# A nanobody against Maturase K, one side chain at a time

The target was Maturase K from Rotaria, or possibly one domain of it: MLNLEELTLFISVIRSDTPYIDGNQLYDKVLNYMPRLNKFIFSIRTRIMNDYCNAIISLPSNSDIRNSFIKRGIHSIDTYADDQLINNRGNCHVYSLPYEFQEFLFMSNCFQGGNFDKVRLLSMDDIRPFEHELFKIIAKDFPFLQQLSIYNDKAQKNKQHYSSTLITFNHLFKLNLFCAHHDYIIQFLSENNTCLPCLTNLIIIYERLRIITHDFTNDMTRRNCTKIKSLVTCQPLVGTQNFYSYFPSL

The starting binder was a nanobody of 123 residues: EVQLVESGGGVVQPGGSLRLSCAASGFTFDVNFMYWYRQAAGIERELIASIIGYSHTKYVDSVKGRFTISRDNSENTMYLQMNSLRAEDTGLYYCASTQLLSVGEPFPDYKYWGQGTLVTVSS

Backbone model:
């Protein structure tokens, strides 16, 4: 370790009663043992999951996290962090710039944007609903995104997209909505909300899609489904004529 | 072949703690719902906890505040931390997972079960 000049870290940790990993903890546990280190590429995610009532109450702010890295000489970073627990959950992600990894995992609502041209796979996980405006940011800031997974069972608060523009994911070929509230099916598959010209692989609960499409008789999601060649669900099914007309490439 | 293997059961006094593990092989946790069930003698299996993704946990009222479900994708393992155990928590504990299927693929079961691990709470 004393001679190590380059370090790459891509880690995710779950904690129950300790605060987010910050620059002080990273220094004390890792970087202090690497005095020759001159290239440090990282993505560190801390998720607090406290299902007990007596967890920690005080969280560092996003600014506190950033300053802990700057104090240790790590300046080319970005971070987003919840400054309070919401339903006993807190999220923090700190990473080096430019973002070098092809995966961006467990994005929460406190994400504020950036430049992620190398990212191909994004997963989003929060107990607060994801809203349309966040997906607009994602489409802009992740222009080459190929795979997206949504882990959120909460209904969206703003289902009316009165002033919304159409969101386009030009390269997205795989969409996982299996663990997602049905509002996200409408968000991503309705042609009024999203254009997915490359979508070929869909992971979804079949019954939710059947209800939304009225047994595959309305055209709300038809355009985004025309190229799907892999539909993955949790139950065996024998499709109807309407179903196979909706998925002609299966 | 998908397999779920529970471990960590045992005998404990009231007020004690146990940590159950469920190790999975043949799939990854990333896309699956994961569950803990409990079965007391003479009673049907009861869903007691579930986890979706990494942050979406649910509990039955009788275990809220005492039990915590979590998962570790690097080891493909789910956990149940059981604190403040009571005599009524005695039973056989099962983990379960929902299997995902491609459309048109034959499959006789859509949920996988472990063999169970016994928890006994006695004074």
């Amino acid at each position: 370790m004393l001679n190590l000049e380059e370090l790459t870290l891509f880690i995710s940790v779950i904690r129950s009663d300790t605060p987010y990993i910050d620059g002080n903890q990273l220094y004390d546990k890792v970087l202090n043992y690497m005095p020759r280190l001159n290239k440090f590429i990282f993505s560190i995610r801390t998720r607090i999951m406290n299902d007990y009532c007596n967890a920690i109450i005080s969280l560092p702010s996003n600014s506190d996290i950033r300053n802990s890295f700057i104090k240790r000489g790590i300046h080319s970073i970005d971070t987003y962090a919840d400054d309070q627990l919401i339903n006993n959950r807190g999220n923090c992600h700190v990473y080096s710039l430019p973002y070098e990894f092809q995966e961006f995992l467990f994005m929460s609502n406190c994400f504020q944007g950036g430049n992620f041209d190398k990212v191909r796979l994004l997963s989003m996980d929060d107990i607060r609903p994801f809203e349309h405006e966040l997906f607009k940011i994602i489409a802009k800031d992740f222009p080459f995104l190929q795979q997206l997974s949504i882990y959120n069972d909460k209904a969206q608060k703003n289902k009316q997209h009165y002033s919304s523009t159409l969101i386009t994911f030009n390269h997205l070929f795989k969409l996982n909505l299996f663990c997602a509230h049905h509002d996200y099916i409408i968000q991503f598959l309705s042609e009024n909300n999203t254009c997915l010209p490359c979508l070929t692989n869909l992971i979804i609960i079949y019954e939710r899609l059947r209800i939304i499409t009225h047994d595959f008789t309305n055209d709300m999601t038809r355009r985004n489904c025309t190229k799907i060649k892999s539909l993955v669900t949790c139950q065996p099914l024998v499709g109807t004529q309407n179903f196979y007309s909706y998925f002609p490439s299966l | 072949e998908v397999q779920l293997v529970e471990s960590g059961g045992g005998v404990v006094q009231p007020g004690g703690s146990l940590r159950l593990s469920c190790a999975a092989s043949g799939f990854t946790f990333d896309v699956n719902f994961m569950y803990w069930y409990r079965q007391a003698a003479g009673i049907e299996r009861e869903l007691i906890a579930s986890i979706i993704g990494y942050s979406h946990t649910k509990y039955v009222d009788s275990v809220k505040g005492r039990f915590t479900i979590s998962r570790d994708n690097s080891e493909n393992t789910m956990y149940l931390q059981m604190n403040s155990l009571r005599a009524e928590d005695t039973g056989l504990y099962y983990c379960a997972s929902t299997q995902l299927l491609s459309v048109g693929e034959p499959f006789p079961d859509y949920k996988y079960w472990g063999q169970g691990t016994l928890v006994t709470v006695s004074s």

Residues are numbered sequentially along each chain, without an antibody numbering scheme. All structures and outcomes here were predicted rather than measured, so real binding may differ.

The site lay mostly on the target's strands and loops. The binder's CDR2 loop faced a largely polar region around target Arg47, Arg89, Asp125 and Asp153, while CDR1 met target Tyr151, Phe178 and Cys179. CDR3 ran along target residues 231 to 237. Each variant carried one swap and was compared with the current lead, initially the starting design.

## CDR1 and CDR2 near target Asp125 and Tyr151

In the prediction, the Ser55Glu variant seemed to bind less strongly than the current lead. Binder Ser55, in CDR2, had hydrogen-bonded to target Asp125 and made a backbone hydrogen bond to target Arg89. The variant could not be placed reliably, so its contacts were unknown. A longer, negatively charged side chain would plausibly be unwelcome beside an aspartate.

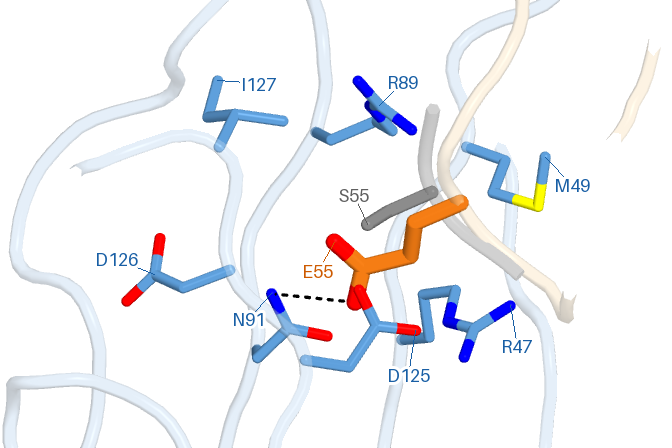
Ser55Glu near target Arg47, Arg89 and Asp125, with the old side chain in gray, the new one in orange and target residues in blue. The close-ups each come from a single predicted structure, whose polar contacts are dashed; the description keeps to bonds found in a majority of the models.

Variant Val31Phe behaved as a poorer binder in the model. Binder Val31, in CDR1, had only grazed target Tyr151, Asn176, Phe178 and Cys179, and no trustworthy arrangement emerged with phenylalanine. Light contact need not mean spare room, and the ring may have been too large for this space.

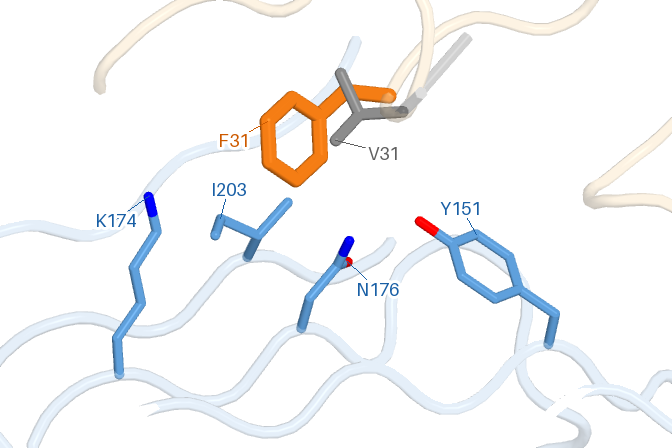
Val31Phe near target Tyr151, Asn176 and Ile203.

Judged against the current lead, Ser55Asn reduced predicted binding. The complex was too uncertain to show whether serine's bonds to target Arg89 and Asp125 had been replaced. Since asparagine is neutral, charge alone could not explain both results at this position. Both replacements were larger than serine, which suggested a need for a small hydrogen-bonding group.

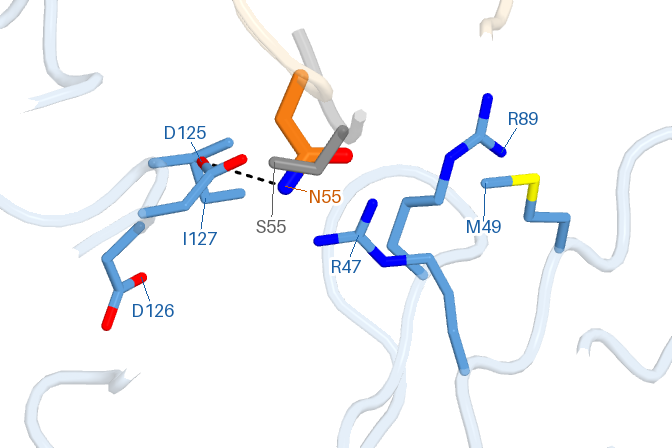
Ser55Asn near target Arg89, Asp125 and Ile127.

When Tyr54Val was made in CDR2, predicted binding went up sharply, and this variant became the current lead. Like tyrosine, valine rested against target Arg47 and Phe106 and made a backbone hydrogen bond to target Asp125. The unchanged partners did not explain so large a gain. Perhaps a compact, branched side chain let the loop settle against them more easily.

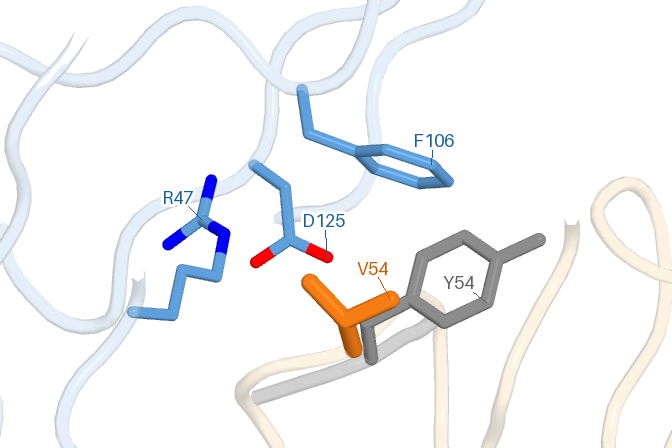
Tyr54Val beside target Arg47, Phe106 and Asp125.

## CDR3 along target Thr233 and Pro236

The Phe107Val variant appeared to bind more weakly than the current lead when modelled. Binder Phe107 had only brushed target Pro236, whereas valine sat against it, and binder Thr68 gained a contact with target Asp51. These added contacts did not account for the decline, a reminder that more touching need not make a better interface.

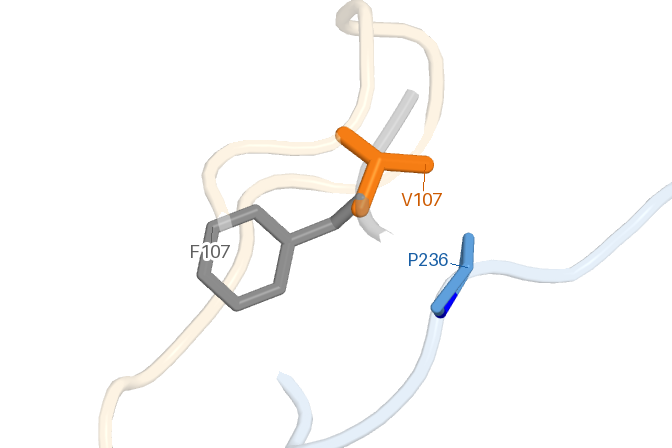
Phe107Val beside target Pro236.

Variant Leu101Val was predicted to be a compromised binder. With either residue, binder position 101 made a hydrogen bond to target Thr233, backbone to backbone, so that bond did not explain the difference. The shorter valine may have covered the neighboring surface less well or altered the loop's preferred shape.

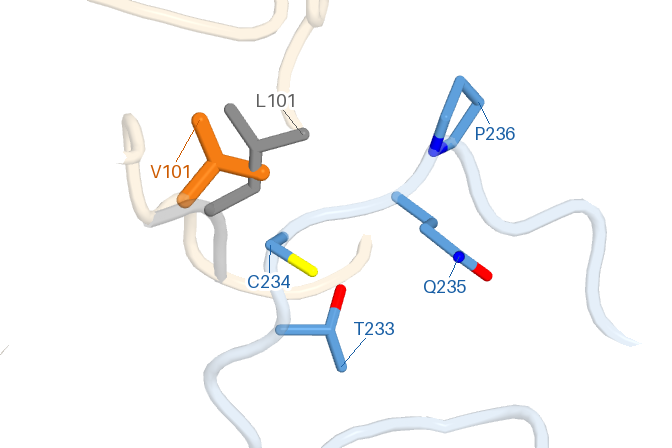
Leu101Val near target Thr233, Gln235 and Pro236.

## CDR2 beside target Tyr151 and Asp153

Compared with the current lead, His56Arg greatly diminished computed binding. Binder His56 had hydrogen-bonded to target Asp153 and to the backbones of target Asp126 and Tyr151, while lying against Ile127 and Asn152. The arginine variant had no dependable placement. A positive charge might look suitable among aspartates, but the site probably depended on the size and bonding geometry of the histidine ring.

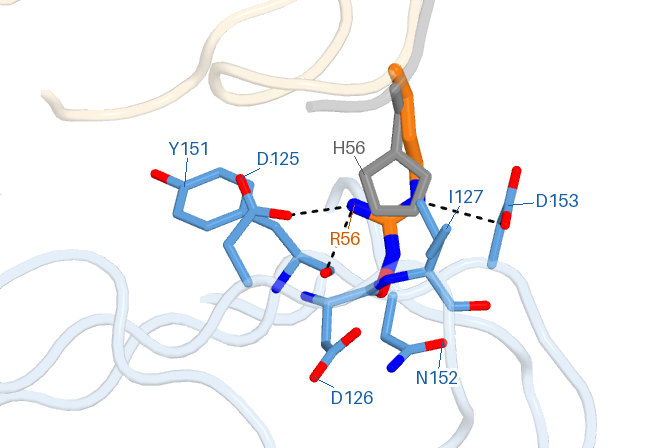
His56Arg among target Asp126, Ile127, Tyr151 and Asp153.

With Ile52Phe in the binder, predicted binding rose, and the swap joined Val54 in the current lead. Isoleucine had contacted target Tyr151 and Cys179; phenylalanine kept those partners and reached target Asp153 as well. Nearby, binder His56 exchanged its hydrogen bond to target Asp153 for one to Asp125 and came to rest against Tyr151. The broad ring may have helped both by filling space and by adjusting its neighbor.

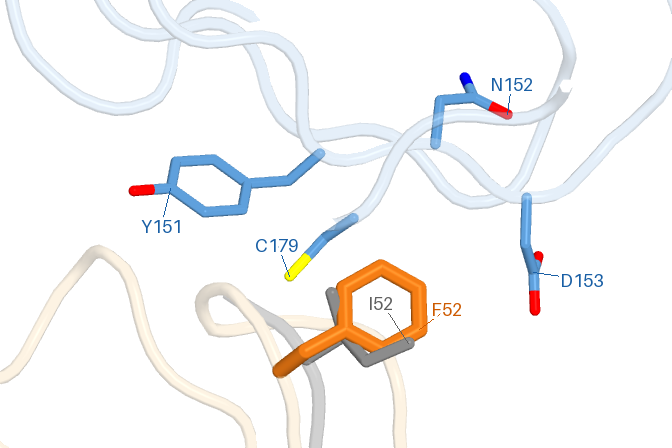
Ile52Phe beside target Tyr151, Asp153 and Cys179.

## Across the CDR3 and CDR2 surfaces

The Ser102Phe variant seemed, in the model, to bind far less strongly than the current lead. Binder Ser102, in CDR3, had made only glancing contact with target Ser230, Leu231 and Val232. Phenylalanine pressed against Val232, but hydrogen bonds disappeared elsewhere: binder Asp30 to target Tyr151, binder Ser55 to target Arg89, and binder Thr57 to target Asp51. Accommodating the ring probably shifted the nanobody at the expense of its other loops.

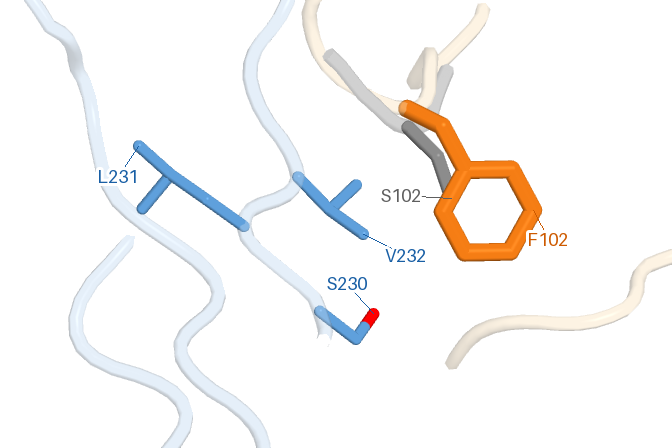
Ser102Phe beside target Ser230, Leu231 and Val232.

Variant Val54Tyr, which restored the starting residue, behaved as a weaker binder in the prediction. Tyrosine retained the contacts with target Arg47 and Phe106 and the backbone hydrogen bond to Asp125, but lacked the close fit against Asp125 that valine had in this lead. The preference for valine therefore held with binder Phe52 present.

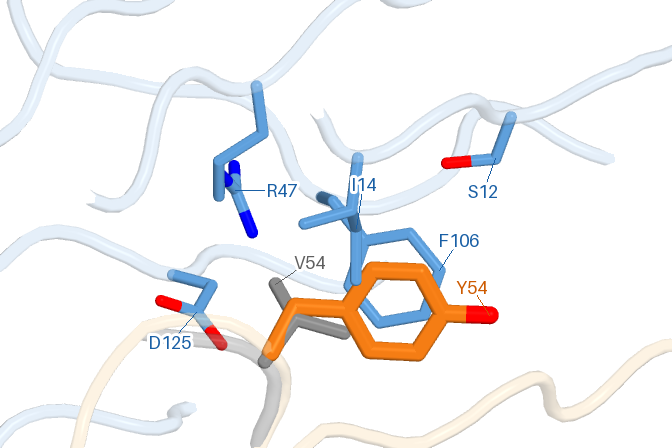
Val54Tyr near target Ile14, Arg47, Phe106 and Asp125.

Judged against the current lead, Tyr110Phe made essentially no difference to predicted binding, and tyrosine was retained. This CDR3 residue had leaned on target Gln235 and Pro236, while phenylalanine met only Pro236. The hydroxyl group and the Gln235 contact apparently contributed little.

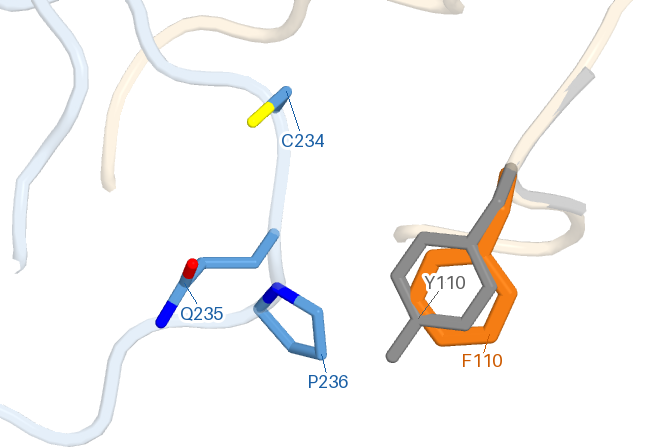
Tyr110Phe near target Cys234, Gln235 and Pro236.

When Val54Phe was introduced, modelled binding went down. The ring kept target Arg47, Phe106 and the backbone bond to Asp125, and reached Ile14, but no longer nestled against Asp125. Binder Ser55 also lost a backbone hydrogen bond to target Asp125, and binder Tyr110 lost contact with target Gln235. Since both aromatic residues trailed valine, ring bulk was a likelier problem than tyrosine's hydroxyl.

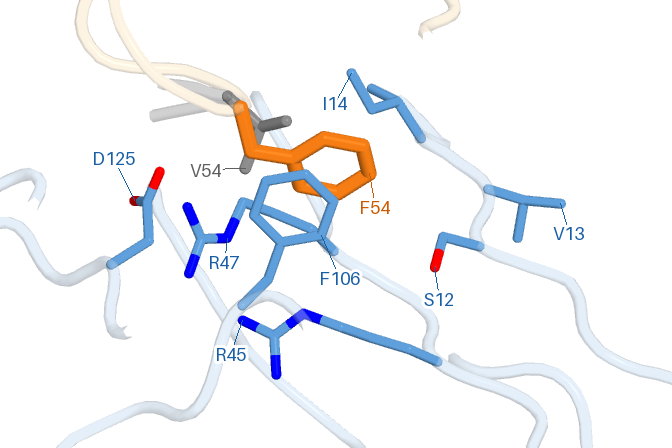
Val54Phe near target Ile14, Arg47, Phe106 and Asp125.

The Gly53Asn variant appeared in the prediction to bind much more weakly than the current lead. Binder Gly53, in CDR2, had lain just within reach of target Phe106, Asp125 and Tyr151, and with asparagine the model found no convincing complex. There may have been no room for a side chain, or the loop may have needed backbone angles that glycine adopts most easily.

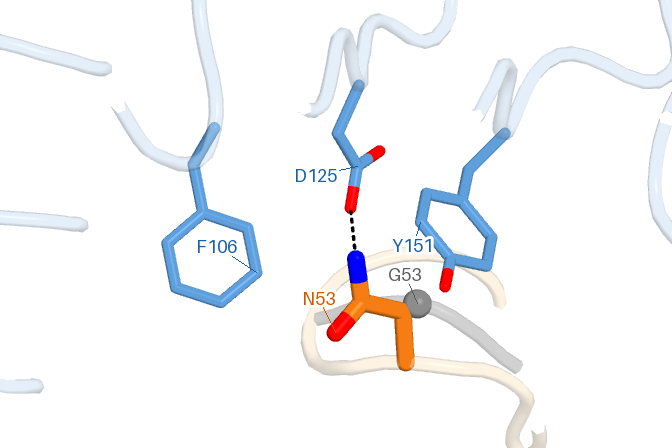
Gly53Asn near target Phe106, Asp125 and Tyr151.

## CDR1 against target Phe178 and Cys179

Variant Phe33Ile was predicted to be an improved binder and became the current lead. Both side chains sat against target Phe178 and Cys179, and elsewhere binder Leu100 lost its contact with target Val232, so the contacts offered no clear reason for the gain. Isoleucine may have preserved the hydrophobic match with less crowding near binder Phe52, which also touched Cys179.

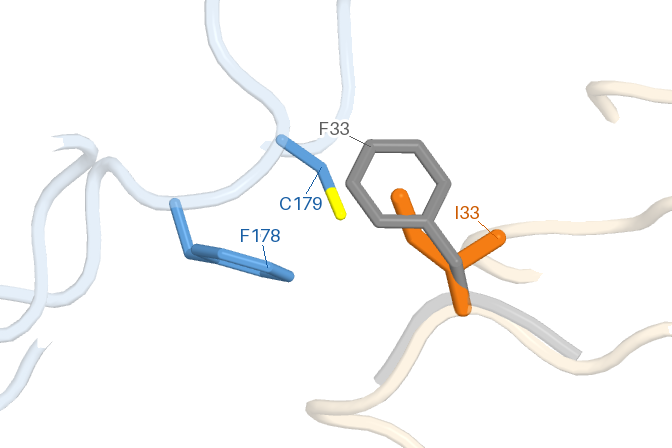
Phe33Ile beside target Phe178 and Cys179.

## The interface as a whole

The best design combined Phe33Ile, Ile52Phe and Tyr54Val. Its interface was modelled with confidence, and it was predicted to bind far better than the starting nanobody.

Its sequence was: EVQLVESGGGVVQPGGSLRLSCAASGFTFDVNIMYWYRQAAGIERELIASIFGVSHTKYVDSVKGRFTISRDNSENTMYLQMNSLRAEDTGLYYCASTQLLSVGEPFPDYKYWGQGTLVTVSS

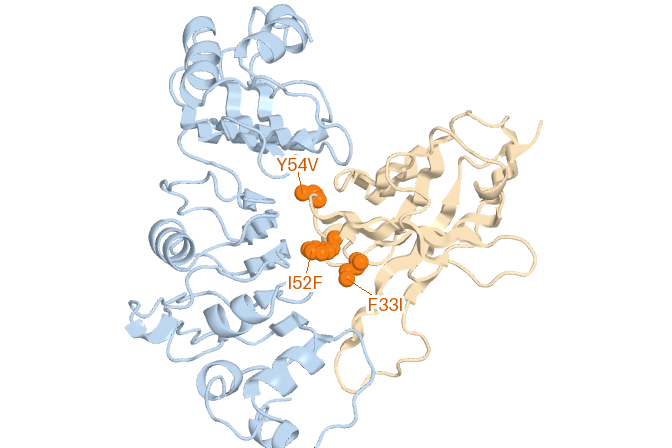
The whole final complex, with the target in pale blue, the binder in pale orange and the side chains that differ from the start as orange spheres.

The predictions favored a closely fitted CDR2. That meant an aromatic ring at binder position 52 against target Tyr151, Asp153 and Cys179, glycine at 53, and a compact valine at 54 against target Arg47 and Phe106. Binder Ser55 and His56 supplied hydrogen bonds around target Asp125. Binder Thr57 and Tyr59 extended this network to target Asp51, although neither was varied.

In CDR1, the predictions preferred branched aliphatic side chains to phenylalanine at positions 31 and 33. In CDR3, binder Leu101 and Val103 paired their backbones with target Thr233 and Leu231. Leucine was preferred at 101, a small serine at 102 and phenylalanine at 107, while either tyrosine or phenylalanine served at 110.

The changes to avoid, on this computed evidence, were added bulk at binder positions 31, 53, 54, 55 and 102, arginine in place of His56, and shrinking 101 or 107 to valine. Among the swaps tried, a larger side chain was favored only at position 52.